The target is a HypC/HybG/HupF family hydrogenase formation chaperone from Gammaproteobacteria: MCLGIPAKVISILDKENGTALVETGGVRREACVSLLSLQGKSINDLIGEWVLLHVGFAMAIIDQQEALDTLALIASLDGIDANND

The starting binder is an antibody Fv: VH: EVQLQESGPSLVKPSQTLSLTCSVTGDSDPYYEYSWIRKFPGNKLEYMGYIFGSEETQYHPSLKSRISITRDTSKNQYYLQLNSVTTEDTATYYCARGDGEYWGQGTSVTVSS VL: DIVLTQSPATLSVTPGDSVSLSCRASQSVFKLLHWYQQKSHESPRLLIKYSDKLVSGIPSRFSGSGSGTDFTLSINSVETEDFGMYFCQQDLSFPFTFGGGTKLEIK

Structure prediction before any mutation:
Amino acid sequence: MCLGIPAKVISILDKENGTALVETGGVRREACVSLLSLQGKSINDLIGEWVLLHVGFAMAIIDQQEALDTLALIASLDGIDANND
Amino acid sequence: EVQLQESGPSLVKPSQTLSLTCSVTGDSDPYYEYSWIRKFPGNKLEYMGYIFGSEETQYHPSLKSRISITRDTSKNQYYLQLNSVTTEDTATYYCARGDGEYWGQGTSVTVSS
Amino acid sequence: DIVLTQSPATLSVTPGDSVSLSCRASQSVFKLLHWYQQKSHESPRLLIKYSDKLVSGIPSRFSGSGSGTDFTLSINSVETEDFGMYFCQQDLSFPFTFGGGTKLEIK
């Protein structure tokens, strides 16, 4: 299944290389945010946003409802990943 | 400057609900998560749970059946409710911003008959 | 739950000594390990975040190192104001956990 995993941006770890700390279900990991279009905003403006992760890269900024819907879809298809605390 | 202050009762009887308030002033960034952490006698710290600006929460598994963390954005306040307390809930309770850089002064709560 | 084990439990030193405090995690926390100081009747004070990043306003005599499971907080030339409790904390996976603490006391 090639669905992205929603995650909330907790903090920016490295502005120059575009590395952020993200969280899904109470579990944190590093992710690359350098592929996102910021449309002139600071990378720090990502803090608190939801992103869609694919293989350690944030591919899109999504809103909270879209994030929750995607997590629910993942749970219905796999039964495992939505419970990843 | 960001400042946090806990308020609530210092004495609660067993089986009652402990209710605490964290008042936040000076916060320049509205979307930080806020946490409740307690320190037991003997210097053991426990991360009780946290709430995001989106109101999504995480609760320590041992507390999940009796804890509630909520917020009132208009007052910039965060609330802890802990139901059915016992003497084992006697601790100093802290609220903190999720990055760990700002903590309240702590409020001592004793659970005793 | 990720268990953090701090050693030694107590460290008795004379001001001017240099010391190292250990924190070991039961599984890798990568660099998501933070150090706090707590003096009597005070709130915890964040010293080091992400294993080795000194927090603004903290004296440069404090430093941190480590990754994975083994972490060290170092204090170069301890001052009288440094005595108190030191805790490590991980925020890789909830429940986030603290170590049992190291008490730094005057010899």
């Amino acid at each position: 299944m090639c669905l992205g995993i929603p995650a909330k941006v907790i903090s920016i770890l490295d502005k120059e290389n575009g590395t952020a700390l993200v969280e899904t279900g109470g579990v944190r990991r590093e992710a690359c945010v350098s592929l996102l279009s910021l449309q002139g905003k600071s990378i720090n403006d990502l803090i608190g946003e939801w992103v869609l992760l694919h293989v350690g890269f944030a591919m899109a900024i999504i809103d909270q409802q879209e994030a929750l819907d995607t997590l629910a879809l993942i749970a219905s298809l796999d039964g495992i990943d939505a419970n990843n605390d | 400057e960001v400042q946090l202050q806990e308020s609530g009762p210092s004495l609660v009887k067993p089986s009652q609900t402990l209710s605490l308030t964290c008042s936040v002033t000076g916060d320049s960034d509205p979307y930080y998560e806020y946490s409740w952490i307690r320190k037991f006698p003997g210097n053991k710290l426990e991360y009780m749970g946290y709430i995001f600006g989106s109101e999504e929460t995480q609760y320590h598994p041992s507390l999940k059946s009796r804890i509630s963390i909520t917020r009132d954005t208009s007052k910039n306040q965060y609330y802890l409710q802990l139901n059915s307390v016992t003497t084992e809930d006697t601790a100093t309770y802290y609220c903190a911003r999720g990055d760990g850089e700002y903590w309240g002064q702590g409020t001592s709560v004793t659970v005793s008959s | 739950d990720i268990v953090l084990t701090q050693s030694p439990a107590t460290l008795s030193v004379t001001p001017g000594d240099s010391v190292s405090l250990s924190c070991r995690a039961s599984q890798s926390v990568f660099k998501l390990l933070h150090w706090y100081q707590q003096k009597s009747h005070e709130s915890p004070r964040l010293l080091i975040k992400y294993s080795d990043k000194l927090v603004s306003g903290i004296p440069s005599r404090f430093s941190g190192s480590g990754s994975g499971t083994d972490f060290t907080l170092s204090i170069n030339s301890v001052e009288t104001e440094d005595f108190g409790m030191y805790f490590c904390q991980q925020d890789l996976s909830f429940p986030f956990t603290f170590g049992g603490g190291t008490k730094l006391e005057i010899k």

The site lies mainly on the target's strands and includes K8, I10, L13, L21, E23, R28 and the loop residue G26. Initially, heavy-chain E33 and light-chain D91 form salt bridges with R28, heavy-chain Y50 hydrogen-bonds to E23, and the light-chain CDR-L3 backbone pairs with that of G26 and R28. Residues are numbered sequentially along each chain. All structures and effects described here are computed, with no laboratory measurement. Each mutant is built on and compared with the reference, the best design up to that point.

With heavy-chain Y50H and light-chain L32I, predicted affinity falls sharply. In the reference, the CDR-H2 tyrosine bonds to target E23 and the CDR-L1 leucine rests against target L21. The mutant cannot be placed reliably on the target, so neither contacts nor blame can be assigned.

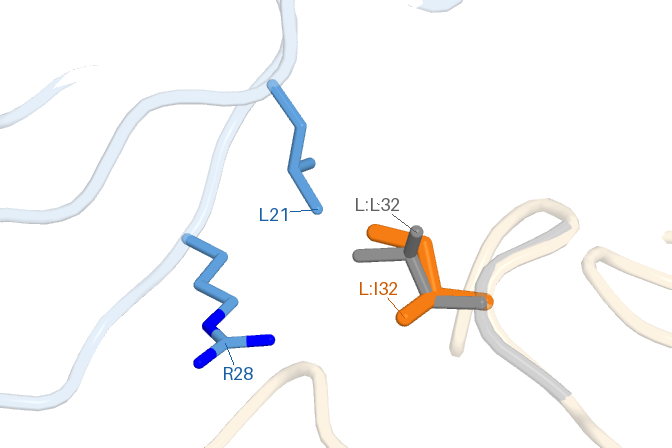
Light-chain L32I, superposed on the reference pose near target L21 and R28, with the old side chain gray, the new one orange and target residues blue. Only one of the repeated predictions is pictured each time, with dashes for its possible hydrogen bonds; the text counts only contacts that most of the models share.

Heavy-chain Y32I with light-chain L92H raises predicted affinity greatly, and this mutant becomes the reference. In CDR-L3, H92 keeps the backbone pairing with target R28 and adds a side-chain hydrogen bond to that residue's backbone, although light-chain Y50 loses its bond to target S11. Neither residue at CDR-H1 position 32 touches the target consistently here. The added bond is a plausible cause, but the changes are not separated.

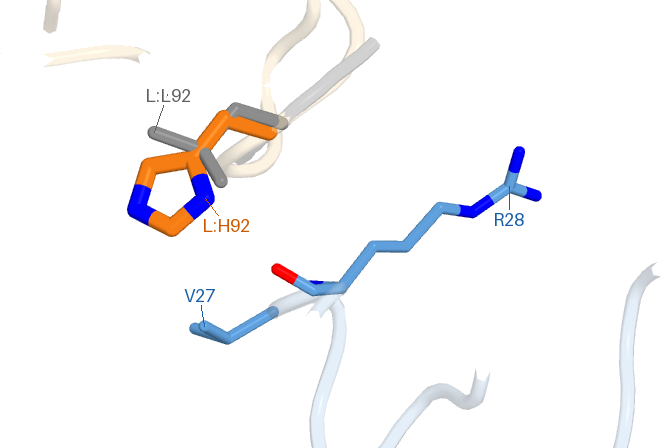
Light-chain L92H beside target V27 and R28.

Heavy-chain F52L, in CDR-H2, lowers predicted affinity. Phenylalanine lies across target K8 and I10, whereas leucine reaches only I10. Heavy-chain Y50 also loses its packing against E23, and light-chain D91 its salt bridge to R28, suggesting that the broad ring helps seat the wider interface.

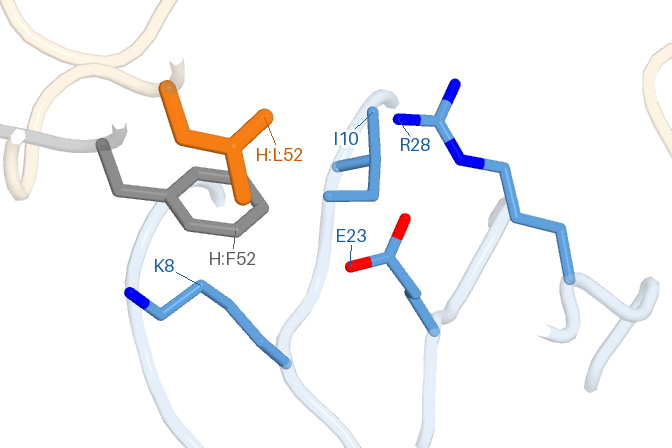
Heavy-chain F52L with target K8, I10, E23 and R28.

Predicted affinity falls with heavy-chain F52Y. The ring still covers K8 and I10, and its hydroxyl gains a hydrogen bond to target E23. The contacts do not explain the loss, though the bond may fail to repay the cost of stripping water from the hydroxyl.

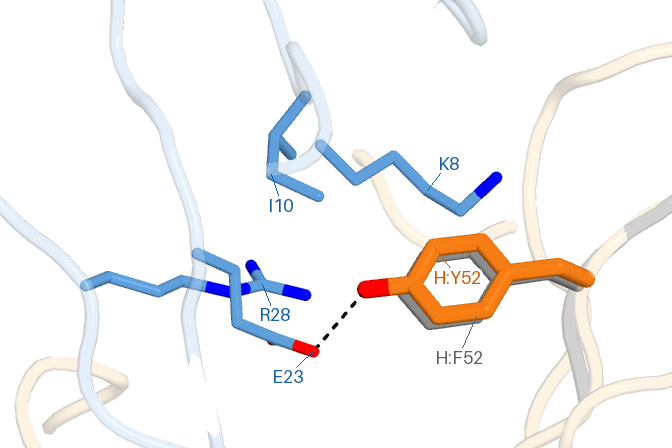
Heavy-chain F52Y with target K8, I10, E23 and R28.

Combining heavy-chain Y31R and light-chain Y50R leaves predicted affinity about level. In CDR-H1, R31 trades the tyrosine's contact with target G48 for a salt bridge to D45, a hydrogen bond to the N44 backbone and packing against I47. In CDR-L2, arginine meets target L13 as tyrosine does. The new polar contacts bring no net benefit, and the reference stands.

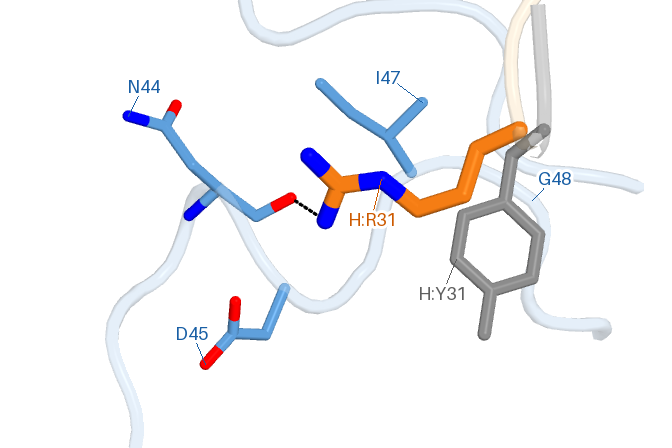
Heavy-chain Y31R among target N44, D45, I47 and G48.

Light-chain S93L makes no appreciable difference to predicted affinity. Both side chains at this CDR-L3 position only graze target G26 and V27, so the added hydrophobic bulk apparently finds little to bury. Light-chain Y50 gains contact with L21, but the change is not retained.

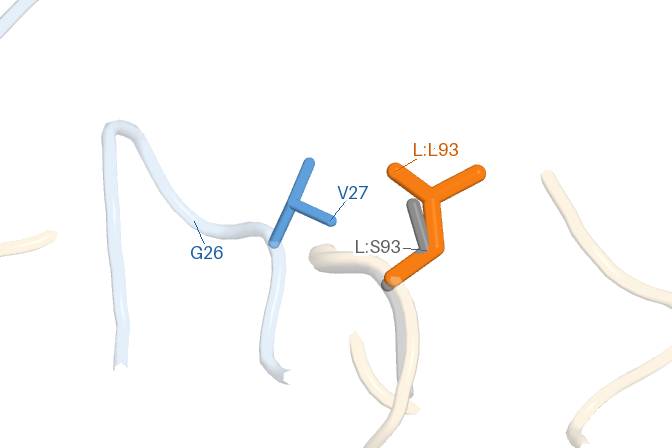
Light-chain S93L near target G26 and V27.

When heavy-chain F52Y is paired with light-chain Y50W, predicted affinity falls. Y52 again bonds to target E23, while heavy-chain Y50 loses its packing there. The tryptophan simply preserves the contact with target L13. Since F52Y is unfavorable alone, it could account for the result.

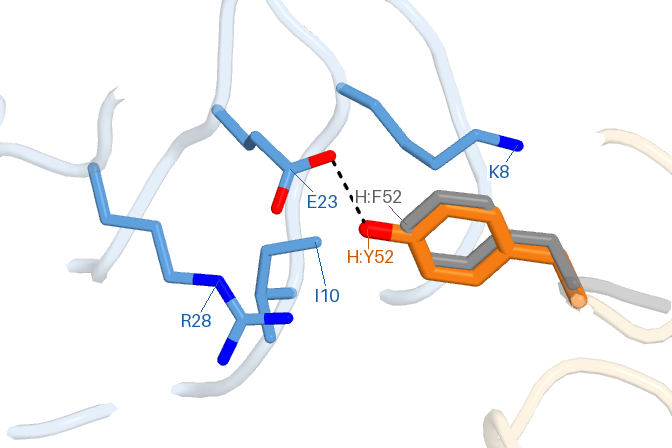
Heavy-chain F52Y in the double mutant, with target K8, I10, E23 and R28.

Heavy-chain G53Q raises predicted affinity and is carried forward. Neither glycine nor glutamine has a persistent target contact, so the contacts offer no explanation. Replacing a flexible glycine may steady CDR-H2 next to F52.

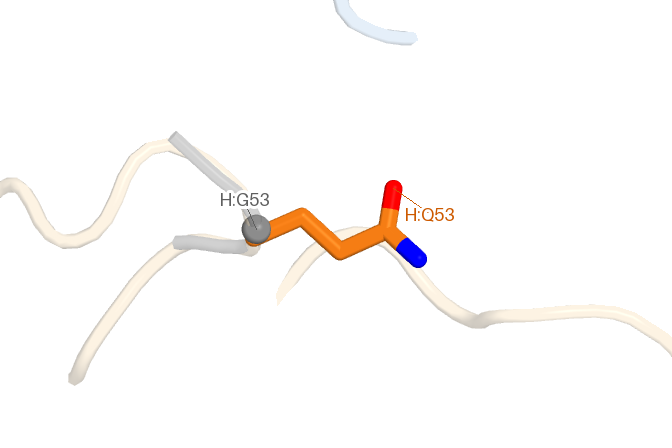
Heavy-chain G53Q, with no target residue close enough to be drawn.

With light-chain D91Q and F96W, both in CDR-L3, predicted affinity rises, and the pair enters the reference. Q91 lies against target R28 in place of the aspartate's salt bridge, and W96 meets the same arginine with a larger ring. Light-chain Y50 gains contact with L21, while heavy-chain S54 loses a hydrogen bond to K8. With heavy-chain E33 still supplying a countercharge, R28 may benefit more from enclosure than from another acid, although neither change is tested alone.

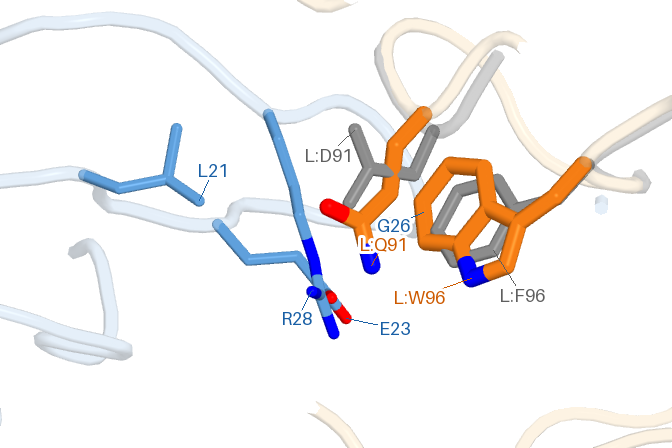
Light-chain D91Q and F96W with target L21, E23, G26 and R28.

Predicted affinity holds steady with heavy-chain S54Q and light-chain S93K, which are not kept. Q54, in CDR-H2, gives up the serine's marginal contact with target K8 and Q64, and K93 remains peripheral to G26 and V27. Heavy-chain F52 gains contact with I47 and G48, and heavy-chain E56 packs against K8, but heavy-chain I32 loses the contact it has by now made with I47. These shifts may roughly cancel.

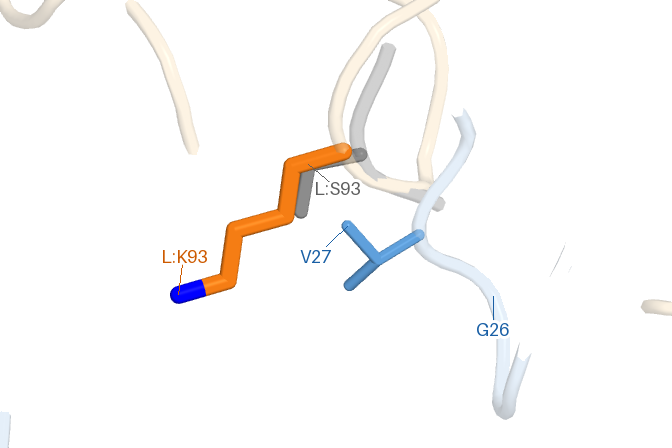
Light-chain S93K near target G26 and V27.

Light-chain S93T together with F94N lowers predicted affinity. T93 is as peripheral as serine, and N94 retains both the backbone bond and the packing at target G26. Heavy-chain Q58 gains contact with G26, but light-chain Q91 slips off R28 and heavy-chain I32 off I47. Given the tolerance of position 93 so far, loss of the aromatic ring is the likelier cause.

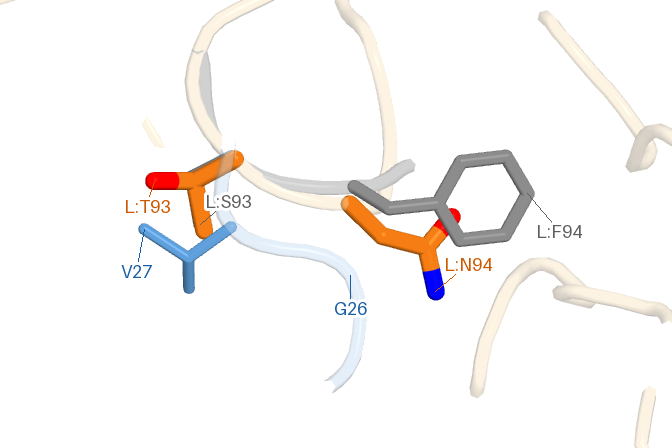
Light-chain S93T and F94N beside target G26 and V27.

For heavy-chain Y50W with light-chain Y50Q, predicted affinity falls steeply. The tryptophan loses the hydrogen bond to target E23 and only brushes E23 and R28. The glutamine keeps contact with target L13 but not L21, and light-chain Q91 no longer lies against R28. Both chains give up contacts, so either change may contribute.

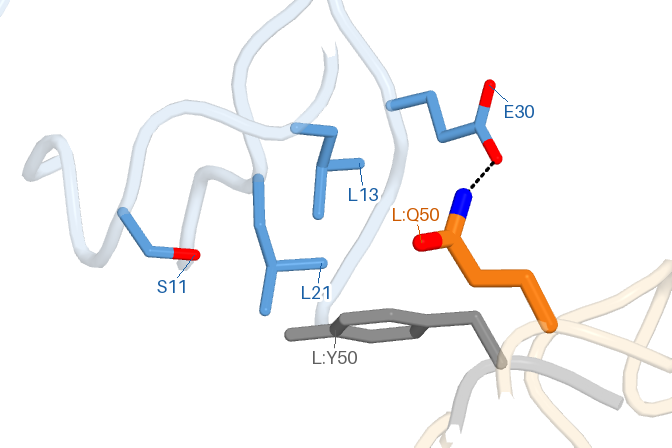
Light-chain Y50Q with target S11, L13, L21 and E30.

Heavy-chain Y50G on its own produces a large fall in predicted affinity. Removing the side chain abolishes both the hydrogen bond and the packing at target E23, and the binder shifts, with heavy-chain Y31 meeting I47. This isolates the tyrosine's contribution and suggests that it helps fix the binder's orientation.

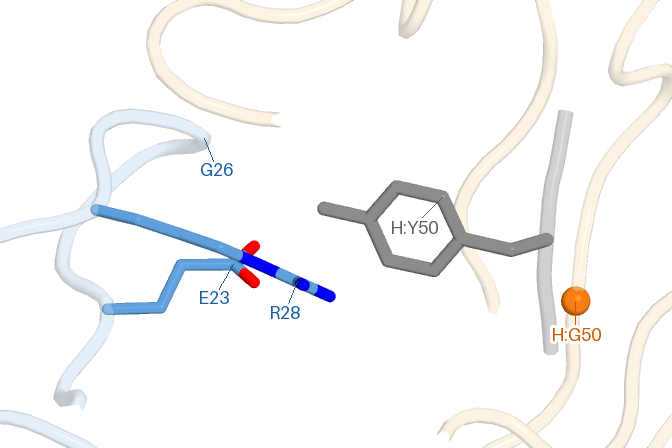
Heavy-chain Y50G with target E23, G26 and R28.

Light-chain S93R leaves predicted affinity essentially unchanged. Arginine reaches far enough to rest against target V27, which serine only skims, but this contact appears to be worth little, and serine stays.

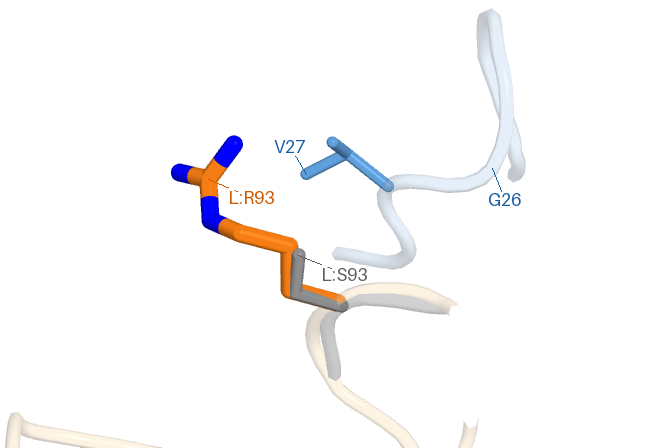
Light-chain S93R beside target G26 and V27.

Introducing heavy-chain Y50T and E56D sends predicted affinity far down. In the reference, these CDR-H2 residues provide the hydrogen bond to target E23 and a salt bridge to K8. Both replacements are shorter and might not reach their partners, but the modelled placement is too uncertain to tell.

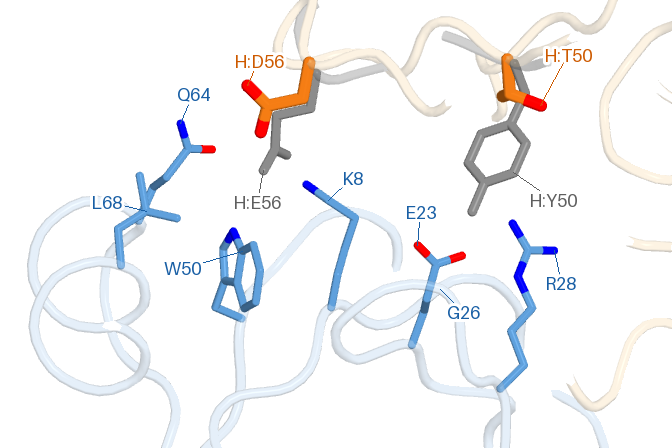
Heavy-chain Y50T and E56D, superposed on the reference pose near target K8, E23, G26 and R28.

Heavy-chain Y50F with S54G lowers predicted affinity. Phenylalanine lacks the hydroxyl that bonds to target E23 and makes only glancing contact with E23 and R28. Glycine removes the serine's already faint contact with K8 and Q64. The missing hydroxyl is the more likely cause, though S54G may contribute.

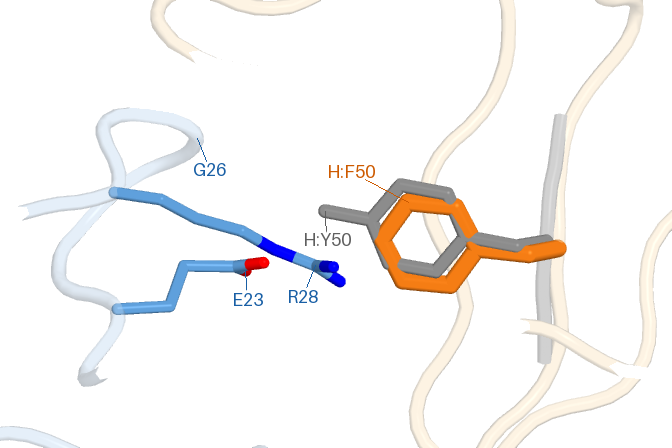
Heavy-chain Y50F with target E23, G26 and R28.

With heavy-chain Y50R and light-chain S93N, predicted affinity falls. R50 forms a salt bridge with target E23 but brings positive charge close to target R28, while N93 stays peripheral. Hydrogen bonds appear from light-chain Y50 to S11 and light-chain Q91 to R28, yet Q91 loses its packing and heavy-chain F52 leaves I10. Repulsion and looser packing probably outweigh the new bonds.

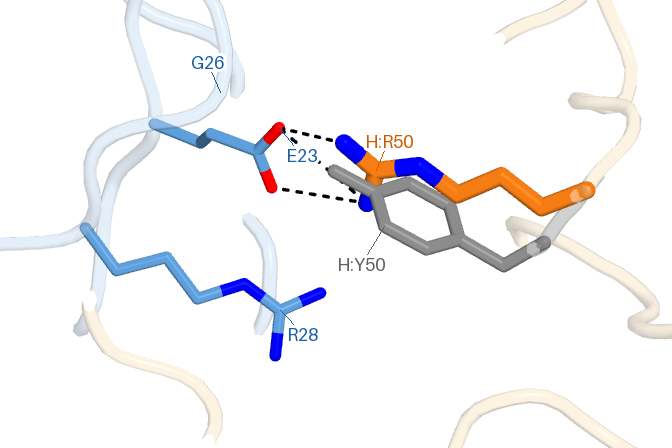
Heavy-chain Y50R with target E23, G26 and R28.

Heavy-chain E33W, in CDR-H1, makes predicted affinity fall sharply. Tryptophan lies against target I10 and R28 but cannot replace the glutamate's salt bridge. Heavy-chain Y31 gains I47 and G48, heavy-chain I32 loses I47, and light-chain Q91 hydrogen-bonds to R28. With D91 already replaced, the enclosed arginine is left without an acidic partner, which probably explains the loss.

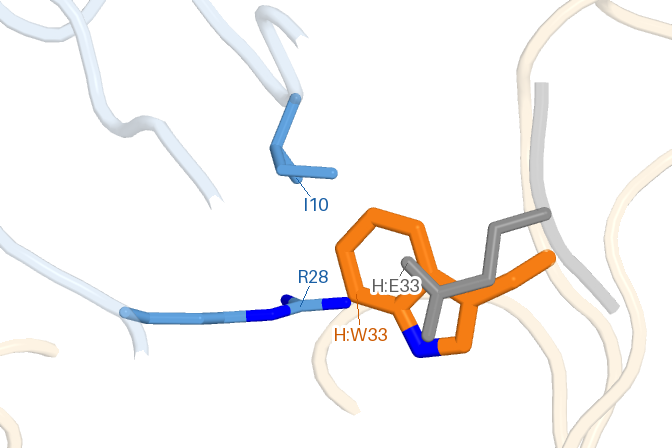
Heavy-chain E33W with target I10 and R28.

The best design carries heavy-chain Y32I and G53Q and light-chain D91Q, L92H and F96W. Its interface is modelled with confidence, and its predicted affinity is far above that of the start.

Its sequence is: VH: EVQLQESGPSLVKPSQTLSLTCSVTGDSDPYIEYSWIRKFPGNKLEYMGYIFQSEETQYHPSLKSRISITRDTSKNQYYLQLNSVTTEDTATYYCARGDGEYWGQGTSVTVSS VL: DIVLTQSPATLSVTPGDSVSLSCRASQSVFKLLHWYQQKSHESPRLLIKYSDKLVSGIPSRFSGSGSGTDFTLSINSVETEDFGMYFCQQQHSFPWTFGGGTKLEIK

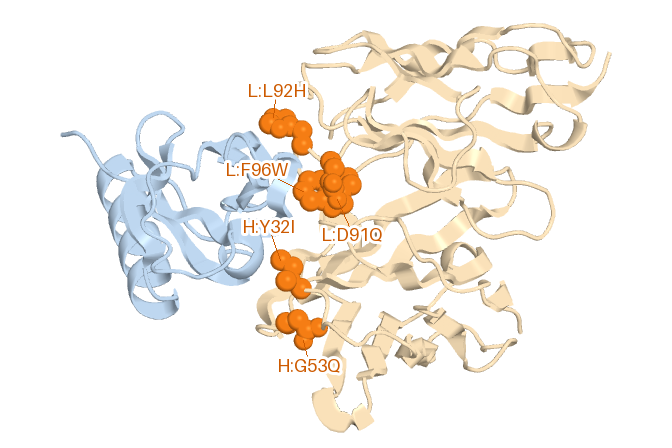
The final complex, with the target pale blue, the binder pale orange and side chains that differ from the start as orange spheres.

The predictions favor a binder organized around target R28 and E23. R28 is best served by an acid at heavy-chain 33 and close packing from light-chain L32, Q91 and W96, with light-chain H92 bonding to its backbone. E23 calls for tyrosine at heavy-chain 50, which supplies both ring and hydroxyl; every mutant replacing it fares worse.

Around this center, the favored design covers target K8 and I10 with heavy-chain F52, pairs K8 with heavy-chain E56, and sets heavy-chain I32 against I10, I47 and G48. Light-chain Y50 covers L13 and L21, and light-chain F94 holds G26. Glutamine is preferred to glycine at heavy-chain 53 despite making no steady contact, while light-chain 93 tolerates varied side chains without gain. The predictions argue against removing the remaining acid from R28, placing positive charge beside it, or exchanging heavy-chain F52 for leucine or tyrosine, even where a change adds a new contact.